# Mutating a nanobody against a phage protein

The target is a phage protein, or possibly one domain of it. Its site combines two helical stretches with a short loop and the C-terminal tail. The binder is a 115-residue nanobody, and both chains are numbered sequentially, without an antibody numbering scheme.

Target sequence: MSKLSRTKGAAYERKVAGMLTEATGIIWRRRVRNHDGDSDVVCDDAALAHISIECKHANTLCLPAWWRQAQEQAGTGVPVLIYRQTGARGESVMIDAHHANASHWPVAGRHTIIMGWDTAMQWLREKIPSKITGPGYI

Starting nanobody: EVQLVESGGGLVQAGESLRLSCAASGSISSIGAAGWYRQPPGKQREGVAAIYIGGNTKYAESVKGRFAISKANAKNTVYLQMNSLRPEDTAVYYCKVAYGGELYWGQGTQVTVSS

Backbone model:
Amino acid sequence: MSKLSRTKGAAYERKVAGMLTEATGIIWRRRVRNHDGDSDVVCDDAALAHISIECKHANTLCLPAWWRQAQEQAGTGVPVLIYRQTGARGESVMIDAHHANASHWPVAGRHTIIMGWDTAMQWLREKIPSKITGPGYI
Amino acid sequence: EVQLVESGGGLVQAGESLRLSCAASGSISSIGAAGWYRQPPGKQREGVAAIYIGGNTKYAESVKGRFAISKANAKNTVYLQMNSLRPEDTAVYYCKVAYGGELYWGQGTQVTVSS
């Protein structure tokens, strides 16, 4: 991965973190995950620590590979792929259909759904506990 | 540079009402998620109410049915209507606003409820 490529990816991750912060009222930040320079967008709230964000911005969609990467990054958590194709009106969000509605999709790993940004933020906000209102608890 | 100006606090008797306002300063675009927090004497700050971009709200269980959060997007102002106040609602109240990918806090306004 070139240095310029990583710098552009870092900028997109910071943009997504800002958008998540505005949508949720919880601070999300870019954080480097390991020595290889891989990074993710994380929040400080333990109640959402299981949400694993993978961000992609590209001219050409590579959804199967990107989704596999999001699943691997998430481990036992909940993978969330946030992506934007160059020229798109806004961000798209892919999750496992099981996490959208376990009654309709009782088996994880079989189906995905793609949501627009506003719909995905409504889904994400449902994961926030009613008492989550302060990352600055003191 | 976003600054929040809180107003509407004070001393009231139990059962009375207060309305808090939190105005974001400057010529800015719409604020994101916003909320009210409070710090009772000698206790940690706790969440009271939140309102999100889509208009949905959340409340602490202790204030449901008594408090109502709202916002006026044209004024970049967040409100907290506090009805049927109780002595245990005594606290410094802070607003929090998400804007430009950051969180901003007000300086706090004292609410004191006597019996």
């Amino acid at each position: 991965m070139s240095k310029l490529s990583r710098t552009k990816g870092a900028a997109y991750e910071r943009k997504v973190a800002g958008m998540l912060t505005e949508a949720t009222g919880i601070i999300w930040r870019r954080r480097v995950r390991n020595h290889d320079g891989d990074s993710d967008v994380v929040c400080d709230d333990a109640a959402l620590a299981h949400i694993s964000i993978e961000c992609k911005h590209a001219n050409t969609l590579c959804l199967p590979a990107w989704w596999r990467q999001a699943q691997e990054q998430a481990g036992t958590g909940v993978p969330v792929l946030i992506y934007r194709q160059t020229g798109a009106r806004g961000e798209s969000v892919m999750i496992d259909a099981h996490h959208a509605n376990a009654s309709h999709w009782p088996v994880a790993g079989r189906h995905t759904i793609i949501m627009g940004w506003d719909t995905a933020m409504q889904w994400l906000r449902e994961k926030i506990p009613s008492k989550i209102t302060g990352p600055g608890y003191i | 540079e976003v600054q929040l100006v809180e107003s509407g606090g004070g001393l009231v008797q139990a059962g009375e009402s207060l309305r808090l306002s939190c105005a974001a300063s400057g010529s800015i675009s719409s604020i994101g998620a916003a909320g009210w927090y409070r710090q009772p004497p000698g206790k940690q700050r706790e969440g009271v109410a939140a309102i999100y971009i889509g208009g949905n709200t959340k409340y602490a269980e202790s204030v449901k049915g008594r408090f109502a959060i709202s916002k006026a997007n044209a004024k970049n102002t967040v409100y907290l209507q506090m009805n049927s106040l109780r002595p245990e609602d005594t606290a410094v109240y802070y607003c929090k606003v998400a804007y430009g990918g950051e969180l901003y806090w007000g300086q706090g306004t004292q609410v004191t409820v006597s019996s």

All structures and binding changes here are computed by a model, and none is measured. Each mutant is made from, and compared with, the best design so far, called the current lead. All mutations are in the nanobody.

## G100D

Does predicted binding rise after G100D? No, it falls sharply.

Gly100, in CDR3, hydrogen-bonds through its backbone to the target's Glu22. With aspartate there, the model finds no reliable binding arrangement. Repulsion between two neighboring carboxylates is a plausible cause.

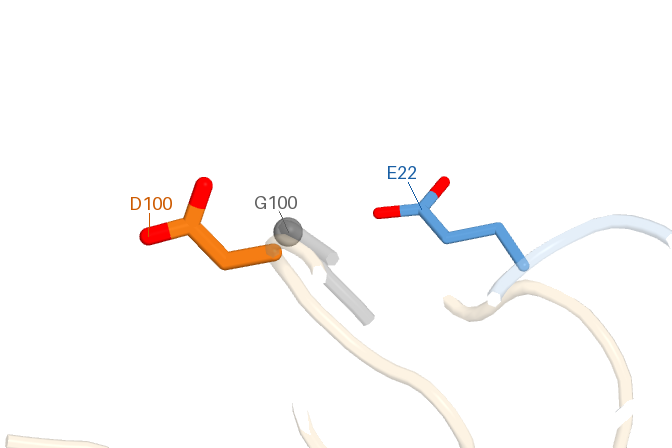
G100D beside target Glu22, with the old side chain gray, the new one orange and target residues blue. The close-ups each come from a single predicted structure, whose polar contacts are dashed; a bond that most other predictions lack is treated as absent in the text.

## N56D

If you tried N56D, what would you expect of predicted binding? An improvement.

Asn56, in CDR2, only grazes the target's Gln122 and Arg125. Aspartate is nearly the same shape but negatively charged, and it forms a salt bridge with Arg125, which probably explains the gain. This mutant becomes the current lead.

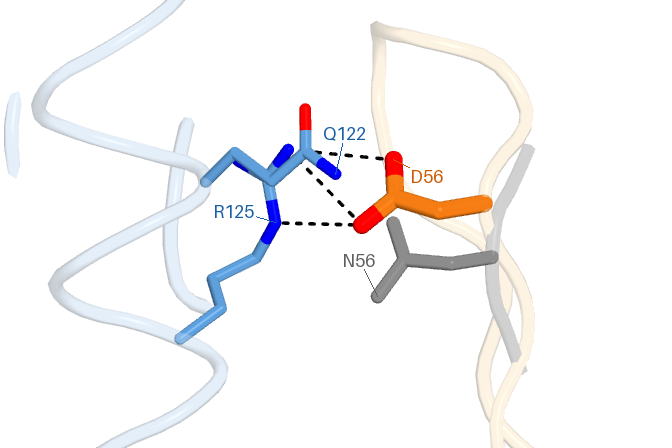
N56D with target Gln122 and Arg125.

## K58R/G100R

What's the verdict on K58R/G100R? Favorable: modelled binding improves.

In CDR2, Lys58 hydrogen-bonds to the backbone of target Arg125, whereas Arg58 bonds to that of Ile128. Arg100 keeps glycine's backbone bond to Glu22. Its positive charge may suit that acidic neighbor, though no salt bridge appears. Neither mutation can be credited separately, and both carry forward.

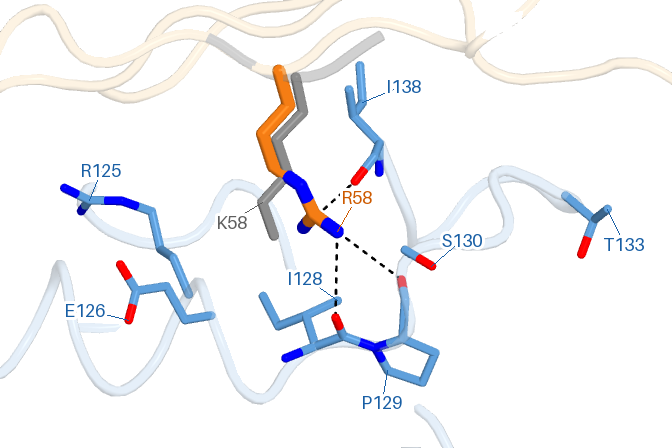
K58R near target Arg125, Ile128 and Pro129.

## I53T/K96R/G101S

Where does I53T/K96R/G101S land relative to the current lead? Above it, by prediction.

In CDR3, Lys96 bonds to the backbone of target Gly25. Arg96 instead engages the tail, bonding to the backbones of Pro135 and Tyr137 and packing against Pro135 and Ile138. Ser101 trades glycine's bond to Glu22 for bonds to the target backbone at Gly18 and Trp28. In CDR2, Thr53 gives up isoleucine's packing against Glu22.

The nanobody's Ala33, Tyr52 and Leu103 also gain contacts with Ile138, while Leu103 leaves Thr21 and Ile26. A better grip on the tail may underlie the gain, and all three mutations join the current lead.

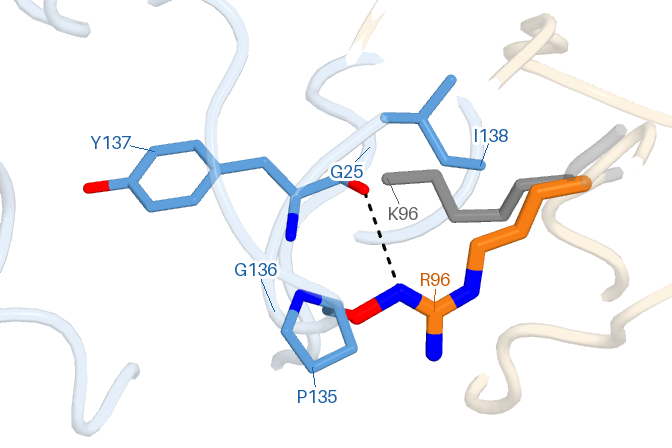
K96R with target Gly25 and tail residues Pro135 to Ile138.

## Y52M

Is Y52M a predicted gain, loss or wash? A large loss.

Tyr52, in CDR2, rests against the target's Thr24 and Arg125 and hydrogen-bonds to the Ile138 backbone, linking three parts of the site. With methionine, no dependable complex emerges. A flexible chain without a hydroxyl probably cannot replace tyrosine's flat ring and polar tip.

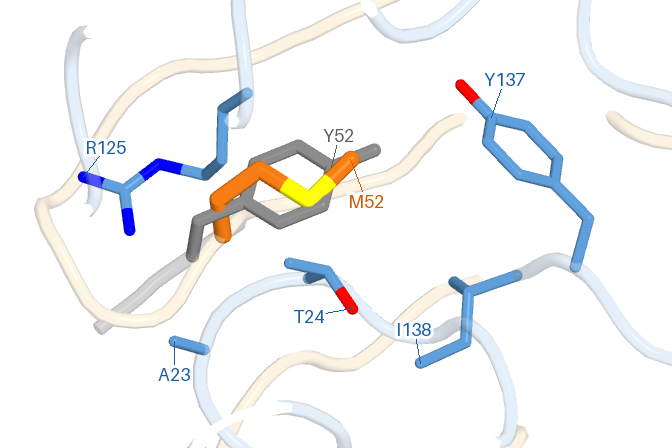
Y52M among target Thr24, Arg125 and Ile138.

## A33L/Y52R

Which is predicted to bind more strongly, A33L/Y52R or the current lead? The current lead, by far.

Ala33, in CDR1, makes a backbone-to-backbone hydrogen bond with target Glu22 and nestles against Ile138. The mutant cannot be placed with confidence. Leucine may crowd this close approach, and Arg52 would replace the tyrosine ring with a positive charge near target Arg125. Either could be responsible.

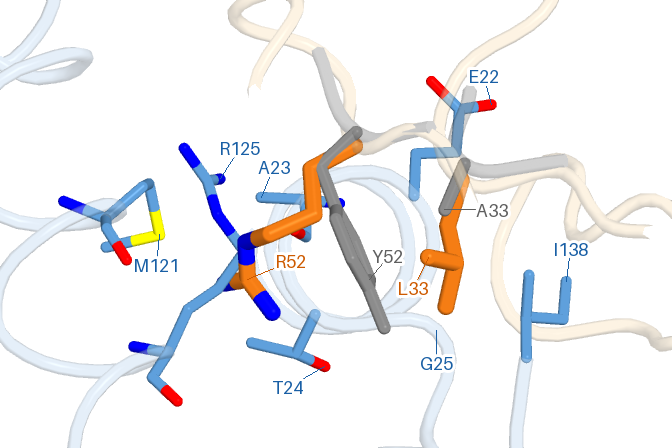
A33L/Y52R laid onto the earlier design's pose, near target Glu22, Thr24, Arg125 and Ile138.

## T53V/Y99D/R100E

Does modelled binding rise after T53V/Y99D/R100E? No, it drops steeply.

Tyr99, in CDR3, only brushes target Glu22, but Asp99 brings a like charge close to it. Glu100 keeps the backbone bond to Glu22 while turning a positive side chain negative. Val53, like threonine, makes little contact. Repulsion is the likeliest reading and agrees with G100D, although no mutation is isolated here.

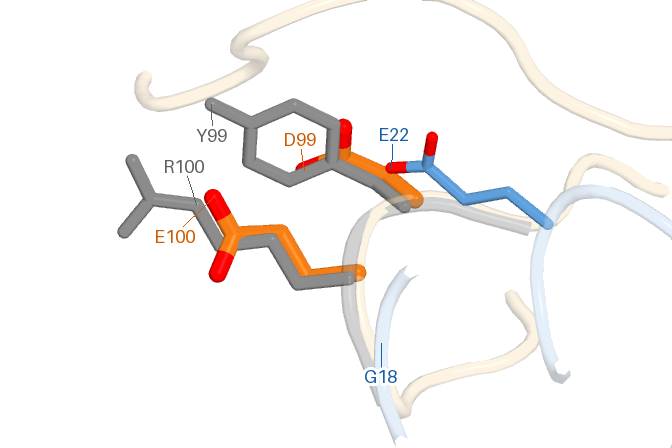
Y99D/R100E with target Gly18 and Glu22.

## G54Y

What would you anticipate from G54Y? Essentially no change in predicted binding.

Gly54, in CDR2, scarcely reaches target Arg125, whereas tyrosine lies against Asp118, Met121, Gln122 and Arg125. The nanobody's Tyr52 also gains a hydrogen bond to Arg125. However, Asp56 exchanges its salt bridge for a hydrogen bond to Gln122, and Arg58 ends up near the like-charged Arg125. Extra packing and poorer charge pairing seem to cancel, and the current lead stays.

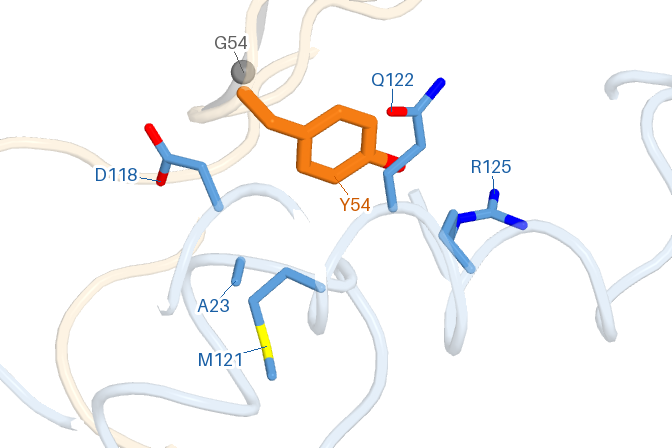
G54Y with target Asp118, Met121, Gln122 and Arg125.

## R58K/S101G

What's the verdict on R58K/S101G? Unfavorable, with weaker predicted binding.

Both mutations restore starting residues. In the current lead, Arg58 bonds to the target backbone at Arg125, Ile128 and Pro129, while lysine merely packs against Ile132. Gly101 returns to Glu22, giving up serine's bonds to Gly18 and Trp28, and the nanobody's Ala98 loses its packing against Thr21. The missing hydrogen bonds probably matter, but each position's share is unknown.

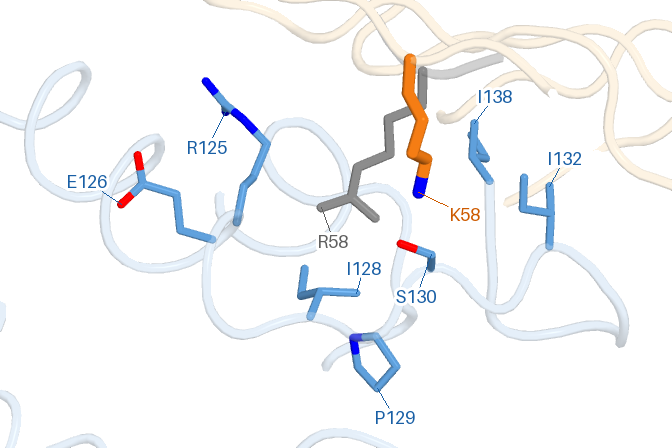
R58K near target Arg125, Ile128, Pro129 and Ile132.

## A33V/D56N/R100F

Where does A33V/D56N/R100F land relative to the current lead? Far below it in the model.

Val33 keeps the backbone bond to target Glu22 but loses alanine's contact with Ile138. Asn56 gives up the salt bridge to Arg125. Phe100 retains its backbone bond and adds packing against Gly18.

The nanobody also shifts, separating its Tyr52 from Thr24 and breaking the bonds from Arg58 to Arg125 and from Arg96 to Pro135. Given the N56D result, the lost salt bridge probably contributes.

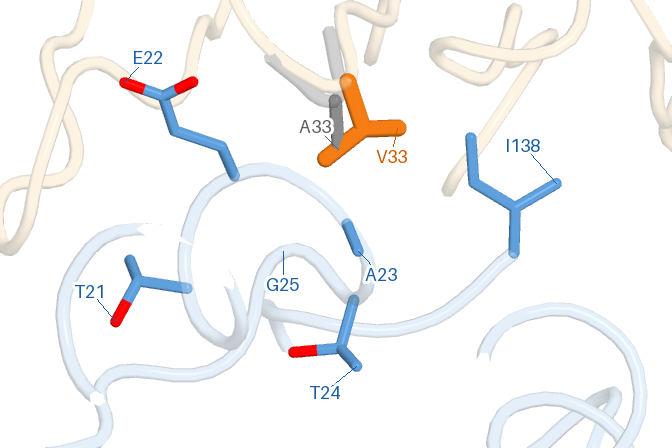
A33V near target Glu22 and Ile138.

## S101K/L103F

Is S101K/L103F a gain, loss or wash? A heavy predicted loss.

Lys101 makes only glancing contacts in place of serine's bonds to target Gly18 and Trp28. In CDR3, Leu103 fits against Ile27, Gly136 and Ile138, while phenylalanine contacts Gly25, Ile26, Ile27 and Tyr137 instead. The nanobody's Arg96 also stops packing against Pro135. Together, the larger side chains appear to sacrifice short hydrogen bonds and disturb the fit of the tail.

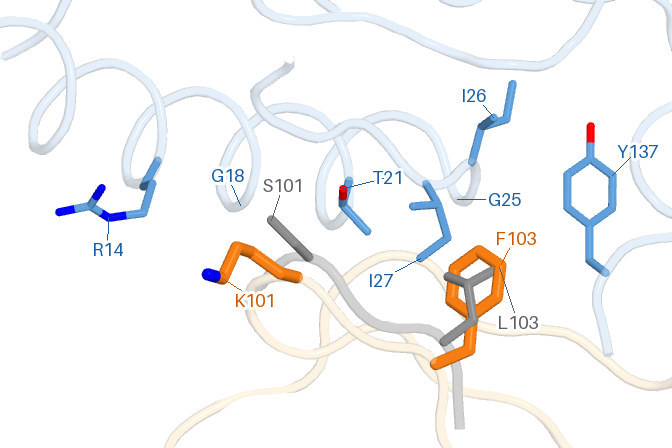
S101K/L103F with target Gly18, Ile27 and Tyr137.

## Y52L/R58K

Which should bind more strongly in the model, Y52L/R58K or the current lead? The current lead, by a wide margin.

The mutant has no convincing placement on the target. Leucine is hydrophobic but lacks tyrosine's ring and hydroxyl, and lysine has fewer hydrogen-bond donors than arginine. Lys58 still allowed a complex in R58K/S101G, which casts more suspicion on Leu52.

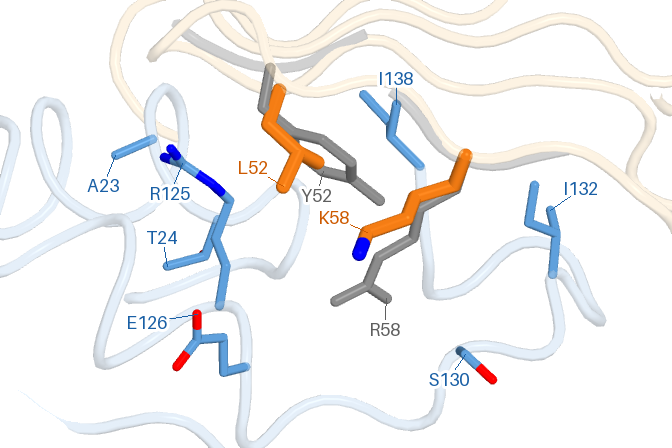
Y52L/R58K laid onto the earlier design's pose, near target Thr24, Arg125 and Ile138.

## Y52N/R58K

Does computed binding rise after Y52N/R58K? No, it falls a long way.

Again the model settles on no trustworthy complex. Asparagine can form hydrogen bonds, but is probably too short to match tyrosine's span across target Thr24, Arg125 and Ile138. Lys58 may add to the loss by weakening the hold on the target backbone.

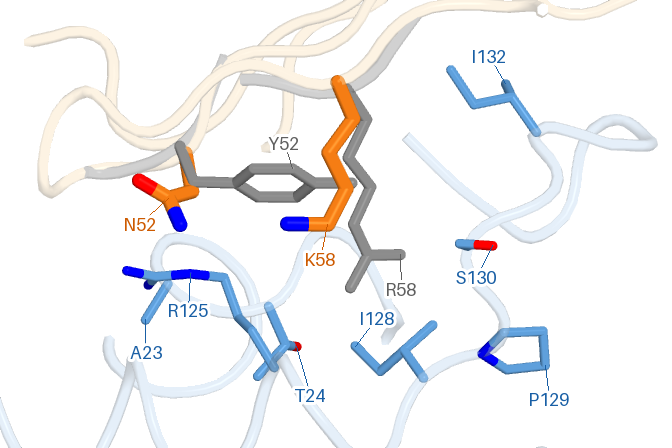
Y52N/R58K laid onto the earlier design's pose, near target Thr24, Arg125 and Ile128.

## G32N/R100A

If you tried G32N/R100A, what would you expect? A large decline in predicted binding.

Gly32, in CDR1, hardly meets target Glu22, while Asn32 packs against it and hydrogen-bonds to it. Ala100 preserves the backbone bond to the same residue. These contacts do not explain the decline. Losing arginine's charge or glycine's backbone freedom might, but neither is tested alone.

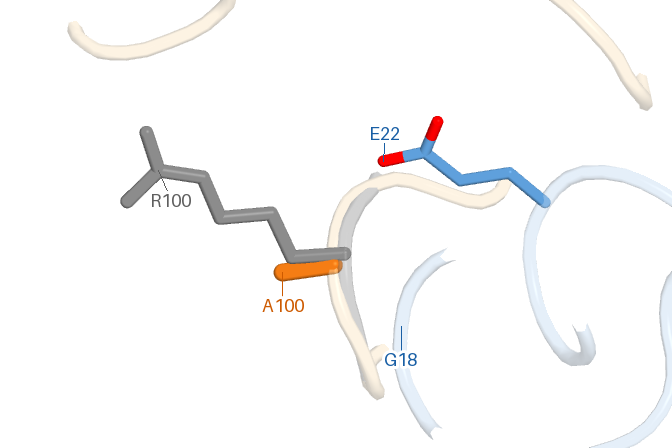
R100A with target Gly18 and Glu22.

## T53V/G54R/Y99S

What's the verdict on T53V/G54R/Y99S? Unfavorable: modelled binding weakens.

Arg54 adds packing and a salt bridge with target Asp118, which glycine does not reach. Val53 and Ser99 remain marginal contacts. The nanobody shifts, and its Ser30 gains a bond to Glu22, but Tyr52 loses both Thr24 and Ile138, and Arg96 loses its bond to Pro135. The new contacts apparently fail to make up for these central ones.

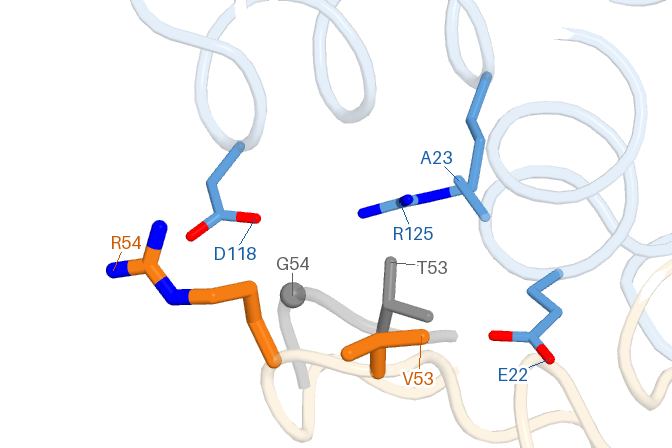
T53V/G54R with target Glu22, Ala23, Asp118 and Arg125.

## Y52H/E102L

Where does Y52H/E102L land relative to the current lead? Far below it, according to the model.

No reliable complex is found. Glu102, in CDR3, only skims target Thr21 in the current lead, so there is little direct contact for leucine to remove. Position 52 is the likelier cause: histidine is aromatic and polar, but shorter than tyrosine, and may not bridge Thr24, Arg125 and Ile138.

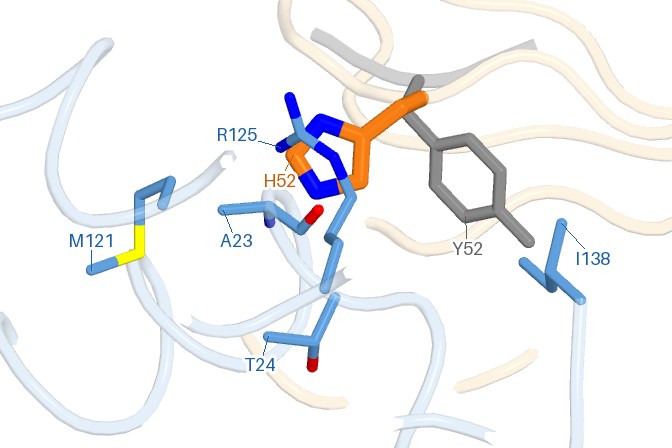
Y52H laid onto the earlier design's pose, near target Thr24, Arg125 and Ile138.

## L103V

Is L103V a predicted gain, loss or wash? A wash.

Valine keeps leucine's contact with target Ile27 but no longer reaches Gly136 or Ile138. The nanobody's Ala33 also loses Ile138, while framework residue Tyr37 gains packing against Tyr137. Arg96 swaps its bond to the Tyr137 backbone for one to Gly25. These exchanges seem to balance, and the current lead keeps Leu103.

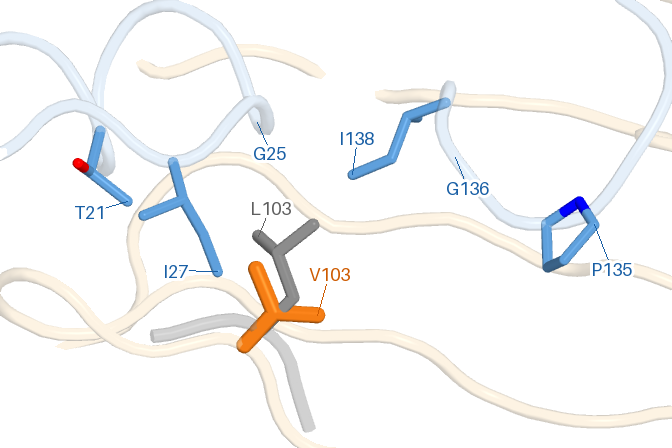
L103V with target Ile27, Gly136 and Ile138.

## The resulting design

The best design carries I53T/N56D/K58R/K96R/G100R/G101S. It has a confidently modelled interface and is predicted to bind far better than the starting nanobody.

Final nanobody: EVQLVESGGGLVQAGESLRLSCAASGSISSIGAAGWYRQPPGKQREGVAAIYTGGDTRYAESVKGRFAISKANAKNTVYLQMNSLRPEDTAVYYCRVAYRSELYWGQGTQVTVSS

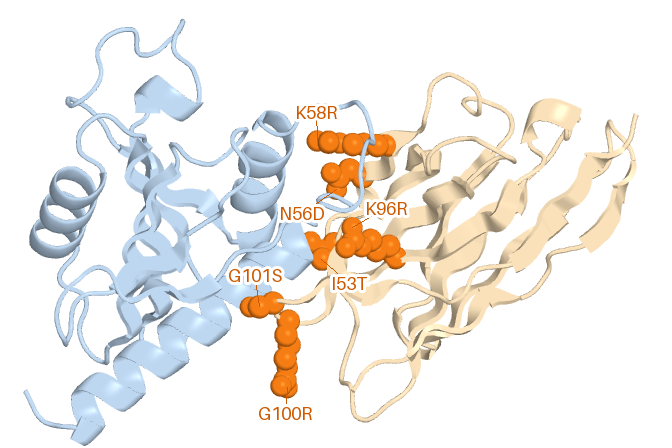
The whole final complex, with the target pale blue, the nanobody pale orange and side chains that differ from the start as orange spheres.

## What this target wants from a binder

The predictions favor tyrosine at nanobody position 52, bridging target Thr24, Arg125 and Ile138. Every mutant replacing it loses a reliable complex, though only methionine is tested alone. Aspartate at 56, paired with Arg125, is the one gain traced to a single mutation.

They also favor side chains that hydrogen-bond to exposed target backbone: Arg58 at Arg125, Ile128 and Pro129, Arg96 at Pro135 and Tyr137, and the small Ser101 at Gly18 and Trp28. This evidence comes from combined mutations. The nanobody's Ala33, Tyr37, Ala50 and Leu103 help cradle the tail, and valine serves about as well as leucine at 103.

Near target Glu22, the predictions favor keeping the backbone bonds from positions 33 and 100, with a small alanine at 33 and arginine at 100. They argue against acidic side chains at 100 and probably 99 and, more tentatively, against extra bulk at 33, 101 and 103. New contacts from position 54 bring no predicted benefit in mutants that also disrupt those of Tyr52 or Asp56.